# A nanobody against Immunity protein 50

The target is Immunity protein 50 from Sphingomonadales: MSGEKHPKLENVDLDTSYVLGVIYDDVSLTLEMDFHLLEGHPRFEHTDAEEGCYRKGFIRFSDMEDLRLKKTRAADSADLDLSVIESATLDGEYFHMLGGWGEIELTASSIRIAID

The starting nanobody, numbered sequentially rather than by an antibody scheme: EVQLVESGGGLVQPGGSLRLSCAASGRTSSLLLEAWYRQAPGKGRELVAGIDFSGDTYYADSVKGRFTISRDNAKNTLYLQMNSLRPEDTAVYYCAASNKIPLGGNPFAESEMKYWGQGTLVTVSS

Here is the predicted structure of the unmutated complex.
Amino acid sequence: MSGEKHPKLENVDLDTSYVLGVIYDDVSLTLEMDFHLLEGHPRFEHTDAEEGCYRKGFIRFSDMEDLRLKKTRAADSADLDLSVIESATLDGEYFHMLGGWGEIELTASSIRIAID
Amino acid sequence: EVQLVESGGGLVQPGGSLRLSCAASGRTSSLLLEAWYRQAPGKGRELVAGIDFSGDTYYADSVKGRFTISRDNAKNTLYLQMNSLRPEDTAVYYCAASNKIPLGGNPFAESEMKYWGQGTLVTVSS
């Protein structure tokens, strides 16, 4: 059961969001996202679509420690949608995500979240 | 910034072997994808082989069983070992790399590669 959420993730359901890309440079890891917005989010728009409200954006981690990237082996991922998130937790400086492409775990003292 | 320099091209007889090298310099620790492409005269550039940061490999059907992509992390060098060469393998071979993995498509699509070498010519001729 999660405690406090990052302010930018209020009324965002990460577990039903999608990860569209992983970008790494020596100083940061950026997750390109399609965020699932819930009613109450400032960017929420009512839609006729049954899937809900989604908005592109990113999560960028900087000043990272203990970064671990583990990709699902190709043999195990043949039928998986790699963009699907099974679980995602951002708790303070700690981030953990598990999904079709694999697992991401890190601690970062600088986390920037942008939703378009 | 990453710079890529290919070497090892040349003239070889059908059935022969050749090993291409791609030396990477710059911020190479951030590379997630590395690949070899080739472009034959009058044709478009096509993927030959790819390798990602976890060591998973991909090969075009036309080269499976004959070519092997590998990486020496200590030397920051990507290799393409080409065996049983055929005249249709004649092309300019390019090394490419990216610091991004797109999760919604083919990660080795040419448009996804950020860094490119200038190429090395391989000619297979009797």

All structures and binding outcomes here are computed predictions, with no experiment behind them.

## CDR1 and CDR3 along the target strand

The first candidate is p.Leu32Gln/p.Pro102Gly. In the binder's CDR1, Leu32 rests against target Tyr24, while Pro102 in CDR3 grazes target Leu20 and Gly21. The pair is predicted to bind far more weakly than the starting design, and no reliable pose emerges. Glutamine may spoil a hydrophobic contact and glycine may loosen the loop, but their effects cannot be separated.

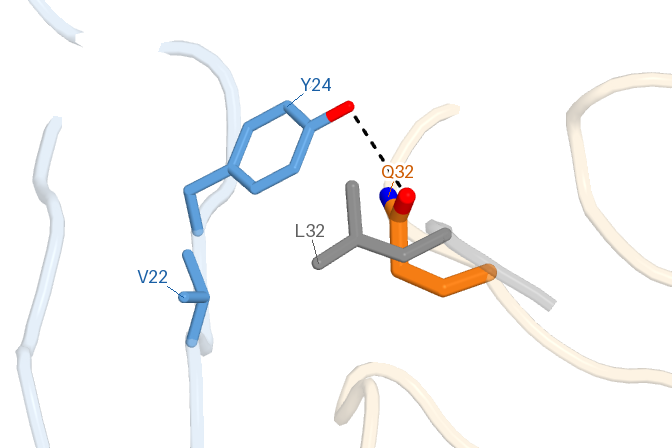
Binder p.Leu32Gln beside target Val22 and Tyr24, with the old side chain gray, the new one orange and target residues blue. In every panel, a dashed line is a polar contact in that particular model; a bond that most other predictions lack is treated as absent in the text.

Next, p.Lys100Glu reverses the charge of a CDR3 lysine that lies on target Ile23 and forms a salt bridge with target Glu32. This candidate underperforms in silico. Its placement is uncertain, though repulsion between the two carboxylates is a likely cause.

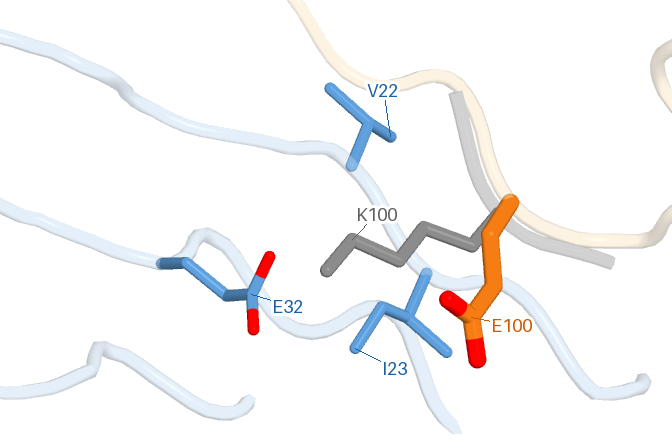
Binder p.Lys100Glu with target Val22, Ile23 and Glu32.

Again from the starting design, p.Leu32Asp/p.Leu103Ile changes the leucine on target Tyr24 and a CDR3 leucine nestled among target Val19, Leu20, Leu82 and Trp101. Binder Leu103 also shares a backbone hydrogen bond with target Leu20. The result is expected to be a weaker binder and has no dependable pose. Burying a charge at position 32 could be costly, as could fitting a β-branched side chain at 103.

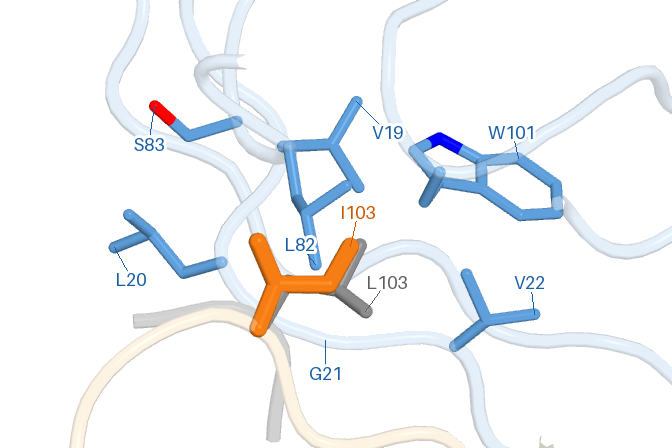
Binder p.Leu103Ile among target Val19, Leu20, Leu82 and Trp101.

The mutation p.Gly104Val adds a side chain where CDR3 only brushes target Leu20. It is predicted to bind more tightly and becomes the running best. Valine makes just glancing contact with target Leu20 and Ser83, and binder Asp56 loses its packing against target Lys71. The contacts hardly explain the gain; perhaps valine restricts the loop to a useful shape.

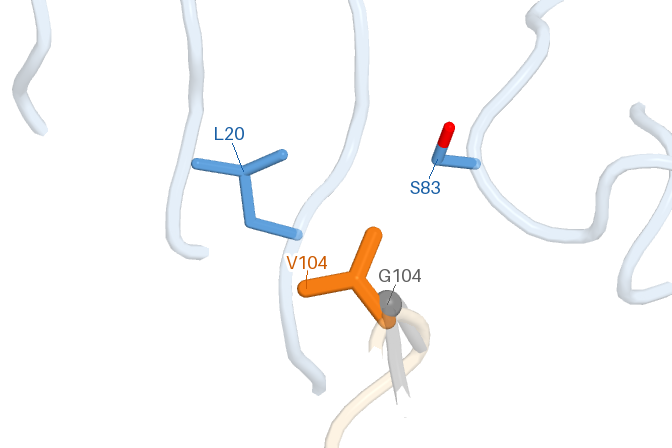
Binder p.Gly104Val near target Leu20 and Ser83.

On that background, p.Leu32Met puts a more flexible hydrophobic residue in place of the leucine on target Tyr24. Predicted binding is essentially unchanged, so leucine stays. Methionine meets the same tyrosine and appears to do the same job, while binder Ser30 picks up a backbone hydrogen bond to target Asp26.

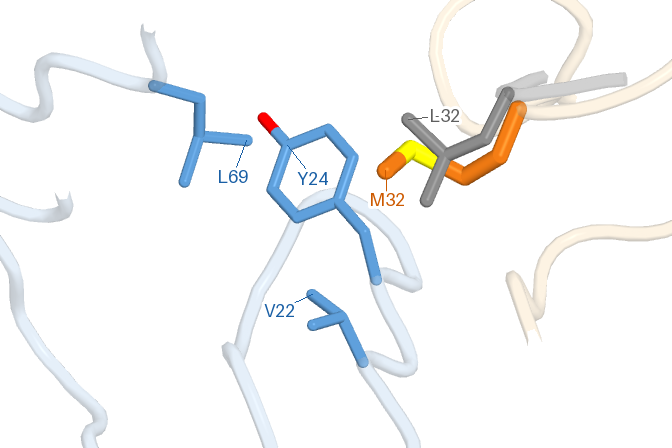
Binder p.Leu32Met with target Val22, Tyr24 and Leu69.

The candidate p.Asn99His/p.Lys100Leu alters two CDR3 neighbours. Asn99 lies against target Tyr24 and hydrogen-bonds to its backbone through both main chain and side chain; Lys100 contacts target Ile23 and Glu32. Together the mutations are predicted to destabilize the complex severely, leaving no trustworthy pose. Leucine cannot form the salt bridge, and histidine may not reproduce the amide's geometry, so either could be responsible.

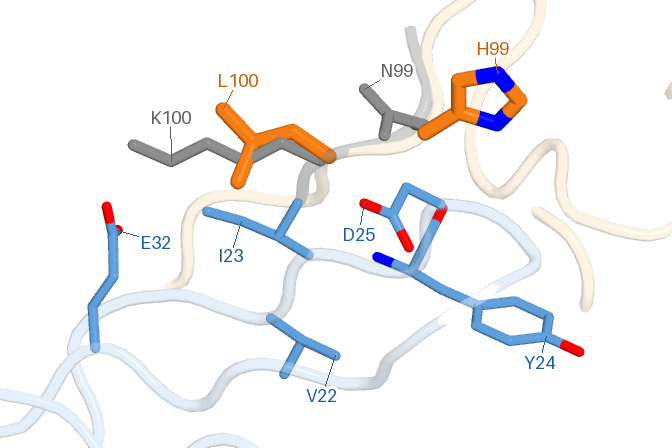
Binder p.Asn99His/p.Lys100Leu with target Ile23, Tyr24 and Glu32.

With p.Ser29His/p.Val104Leu, the changes fall on a CDR1 serine hydrogen-bonded to target Asp26 and the valine skimming target Leu20 and Ser83. This is expected to be a much weaker binder than the running best. Yet His29 keeps the hydrogen bond and adds packing on Asp26, and Leu104 settles against Leu20. These contacts leave the loss unexplained.

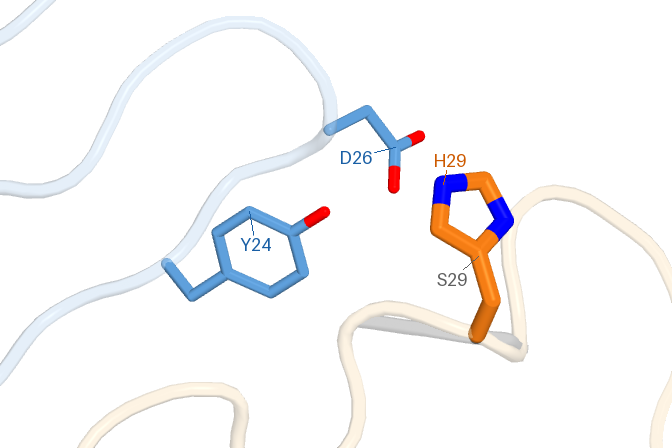
Binder p.Ser29His beside target Tyr24 and Asp26.

## Around target Lys71 and Glu32

In CDR2, p.Asp56Thr replaces an aspartate that pairs with target Lys71, touches target Ala74 and hydrogen-bonds to that alanine's backbone. The candidate is predicted to bind more weakly. Threonine scarcely reaches Ala74, and losing the carboxylate's interactions probably outweighs a new contact between binder Leu32 and target Val22.

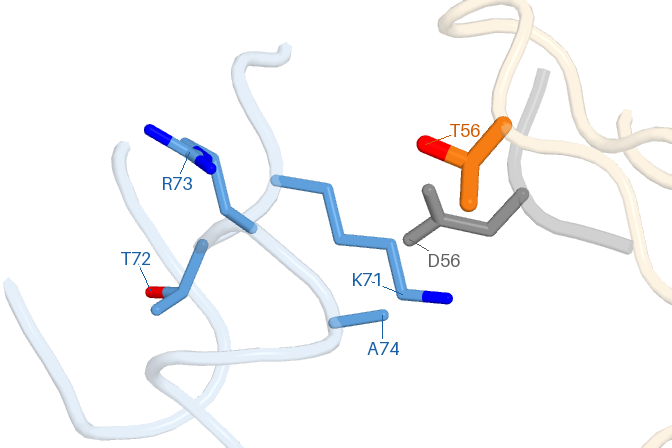
Binder p.Asp56Thr with target Lys71 through Ala74.

Back in CDR3, p.Lys100Arg exchanges the lysine on target Ile23 and Glu32 for another base. It outperforms the running best in silico and is carried forward with Val104. Arginine keeps the Ile23 contact and the salt bridge, and now also packs against Glu32. Its longer reach and broad guanidinium group probably suit that carboxylate better.

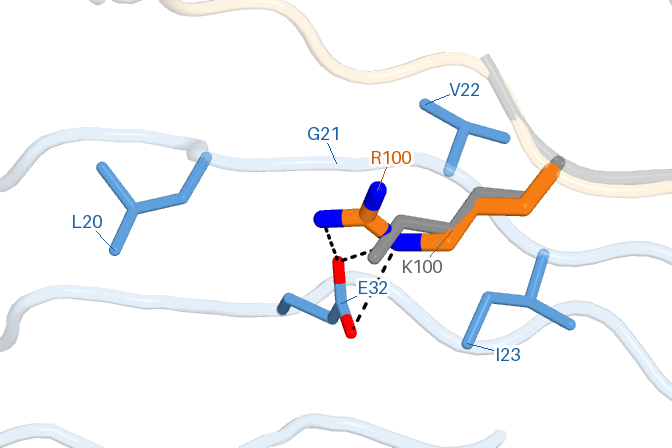
Binder p.Lys100Arg with target Leu20 through Ile23, and Glu32.

Then p.Arg100Glu substitutes an acid for that arginine against target Ile23 and Glu32. A far weaker binder is expected. Glutamate still lies on Ile23, but the salt bridge is gone, and binder Asp56 lets go of target Ala74. Taken with the lysine and arginine results, this suggests that the site needs positive charge as well as packing.

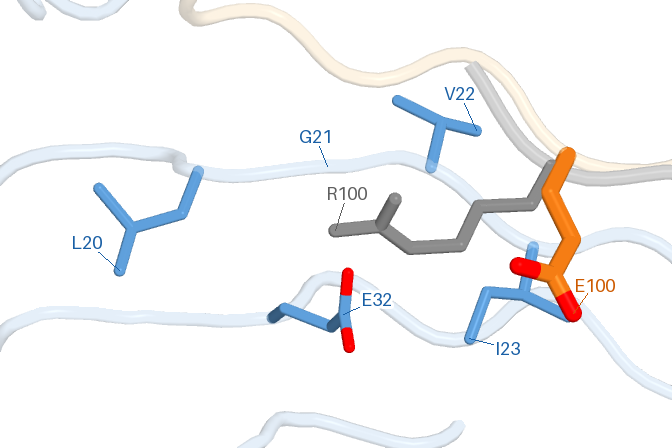
Binder p.Arg100Glu with target Leu20 through Ile23, and Glu32.

The mutation p.Tyr58Met removes a CDR2 ring that leans on target Ala74. It performs about as well in silico as the running best and is not kept. Methionine finds no lasting target contact, while binder Arg27 and Ile101 gain packing on target Asp26 and Val22, respectively. The ring's contribution seems either small or readily offset.

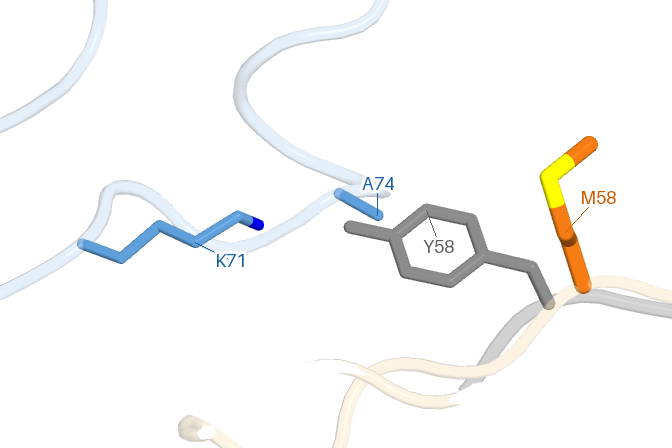
Binder p.Tyr58Met near target Lys71 and Ala74.

Also in CDR2, p.Asp52Gln neutralizes and lengthens an aspartate that sits against target Lys71 in a salt bridge. This is predicted to destabilize the complex greatly. Glutamine still touches the lysine and hydrogen-bonds to it, while binder Asp56 loses its packing on target Ala74. A neutral hydrogen bond is apparently a poor substitute for this charge pair.

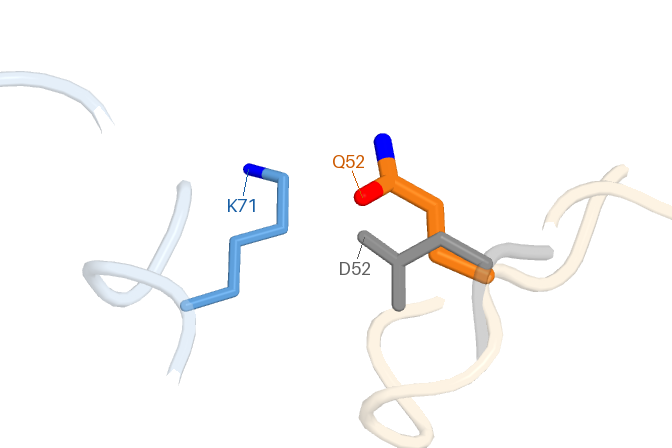
Binder p.Asp52Gln beside target Lys71.

## The outer part of CDR3 and the CDR2 surface

The candidate p.Glu112Tyr changes a CDR3 glutamate that has no persistent contact with the target. It underperforms by a wide margin in silico. Tyrosine makes no steady contact either, and binder Asp56 again loses its packing on target Ala74. That explains little, although an indirect effect on loop conformation is possible.

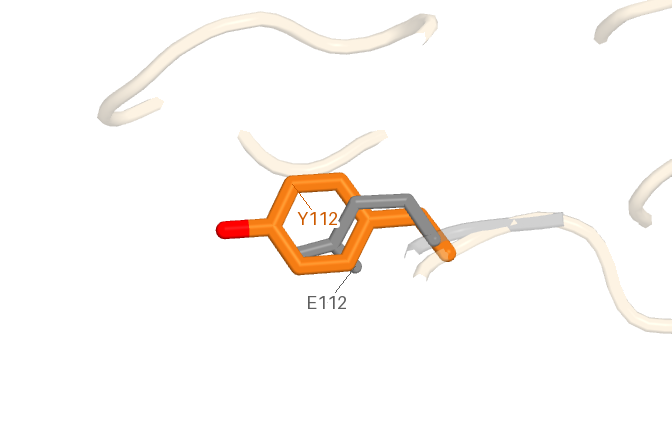
Binder p.Glu112Tyr, with no target residue near enough to draw.

In p.Ser54Arg/p.Tyr58Phe, the CDR2 serine against target Lys71 becomes large and basic, and the tyrosine on target Ala74 loses its hydroxyl. The pair is predicted to bind much more weakly. Arg54 contacts target Lys71 and Trp101 and makes a backbone hydrogen bond to the lysine, while Phe58 has no stable partner. Binder Asp52 loses its packing on Lys71, and Asp56 its hydrogen bond to Ala74. Arginine may disturb the acidic cradle around the lysine, but it is not tested alone.

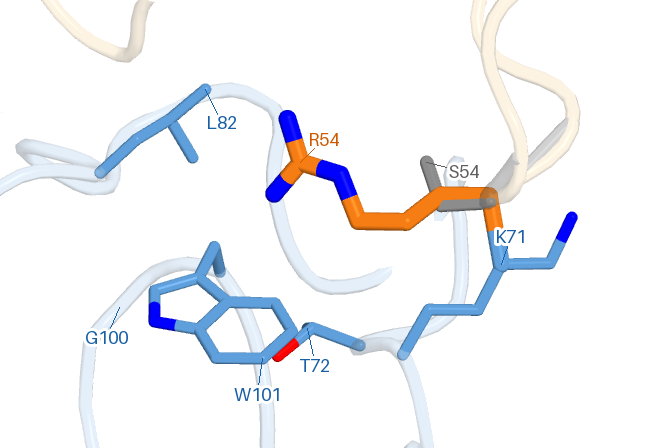
Binder p.Ser54Arg near target Lys71 and Trp101, with the old binder superimposed on the new pose.

## Around target Tyr24

The mutation p.Asn99Phe places an aromatic ring where the CDR3 asparagine hydrogen-bonds to the backbone of target Tyr24. It is expected to be a far weaker binder. Phenylalanine only skims target Val22, Ile23 and Tyr24, and even the main-chain hydrogen bond disappears. The ring lacks the amide's polar groups and is probably too bulky to let the backbones meet.

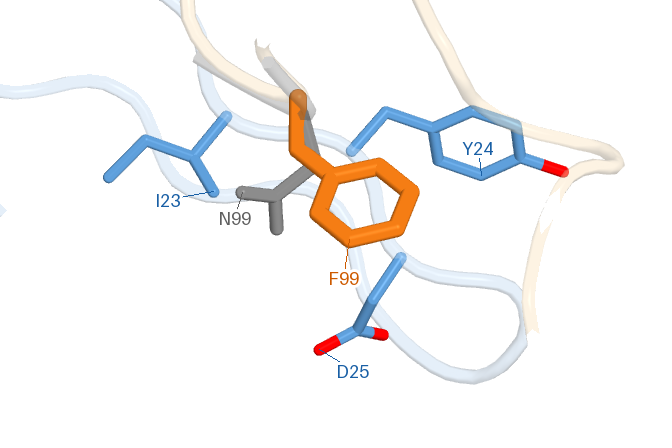
Binder p.Asn99Phe with target Ile23, Tyr24 and Asp25.

In CDR1, p.Ser30Asn/p.Leu32Phe changes the serine lying on target Tyr24 and Asp25 and the leucine on Tyr24. The pair is predicted to stabilize the complex, and both mutations join the running best. Phe32 spreads across target Val22, Ile23, Tyr24 and Leu69, whereas Asn30 touches only Tyr24 and binder Ser29 loses its hydrogen bond to target Asp26. Better coverage of this hydrophobic patch is a plausible reason, though neither mutation is isolated.

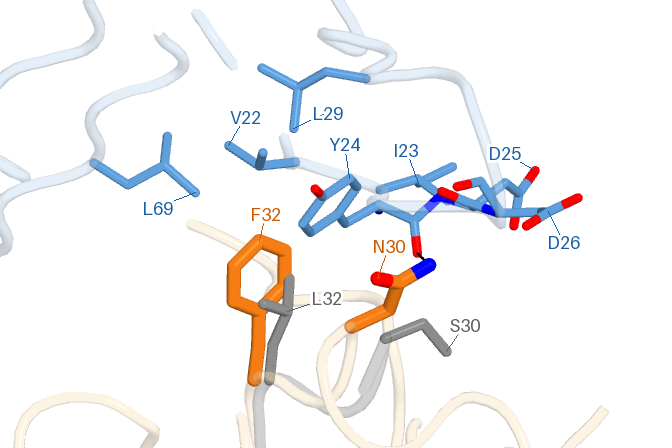
Binder p.Ser30Asn/p.Leu32Phe with target Val22 through Asp26, and Leu69.

From there, p.Asn30Ser/p.Phe32Met replaces the asparagine on target Tyr24 and the ring spanning that patch. This candidate underperforms in silico. Met32 reaches only Tyr24, and binder Ser54 loses contact with target Lys71. Binder Ser30 touches target Tyr24 and Asp25, and both it and Ser29 hydrogen-bond to target Asp26. Those polar contacts seem not to repay the lost packing, although the two positions again change together.

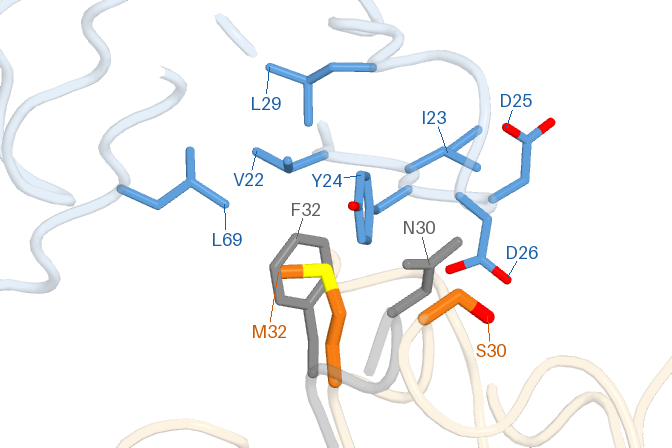
Binder p.Asn30Ser/p.Phe32Met with target Val22 through Asp26, and Leu69.

## The whole interface

The best design overall carries p.Ser30Asn/p.Leu32Phe/p.Lys100Arg/p.Gly104Val. It is predicted to bind far more tightly than the starting nanobody, and its interface is modelled with confidence.

Its sequence is: EVQLVESGGGLVQPGGSLRLSCAASGRTSNLFLEAWYRQAPGKGRELVAGIDFSGDTYYADSVKGRFTISRDNAKNTLYLQMNSLRPEDTAVYYCAASNRIPLVGNPFAESEMKYWGQGTLVTVSS

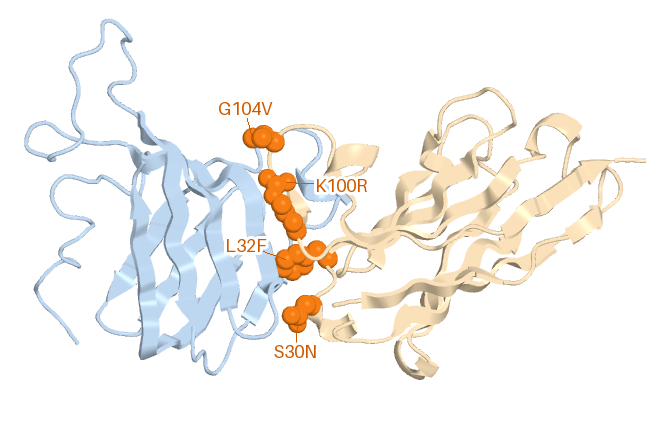
The final complex, with the target pale blue, the binder pale orange and side chains that differ from the start as orange spheres.

The predictions favor a binder whose CDR3 pairs with the target strand, joining the backbones of Asn99, Ile101 and Leu103 to target Tyr24, Val22 and Leu20, respectively. They favor a small amide at binder position 99 and a positive charge at 100, preferably arginine, facing target Glu32. Binder Leu103 stays in the hydrophobic cluster beside target Trp101, and valine is preferred to glycine at 104.

In CDR2, the favored arrangement keeps Asp52 and Asp56 around target Lys71, with a small Ser54 alongside and Phe53 against target Lys71 and Trp101; position 58 tolerates methionine. In CDR1, Arg27 pairs with target Asp26, and Phe32, accompanied by Asn30, covers the patch around target Tyr24.

The predictions argue against an acid at binder position 100, a bulky ring at 99, neutralizing either CDR2 aspartate, or tyrosine in place of Glu112. Polar residues at 32 and arginine at 54 also look unfavorable, as does His29 combined with Leu104, though that evidence comes only from paired mutations.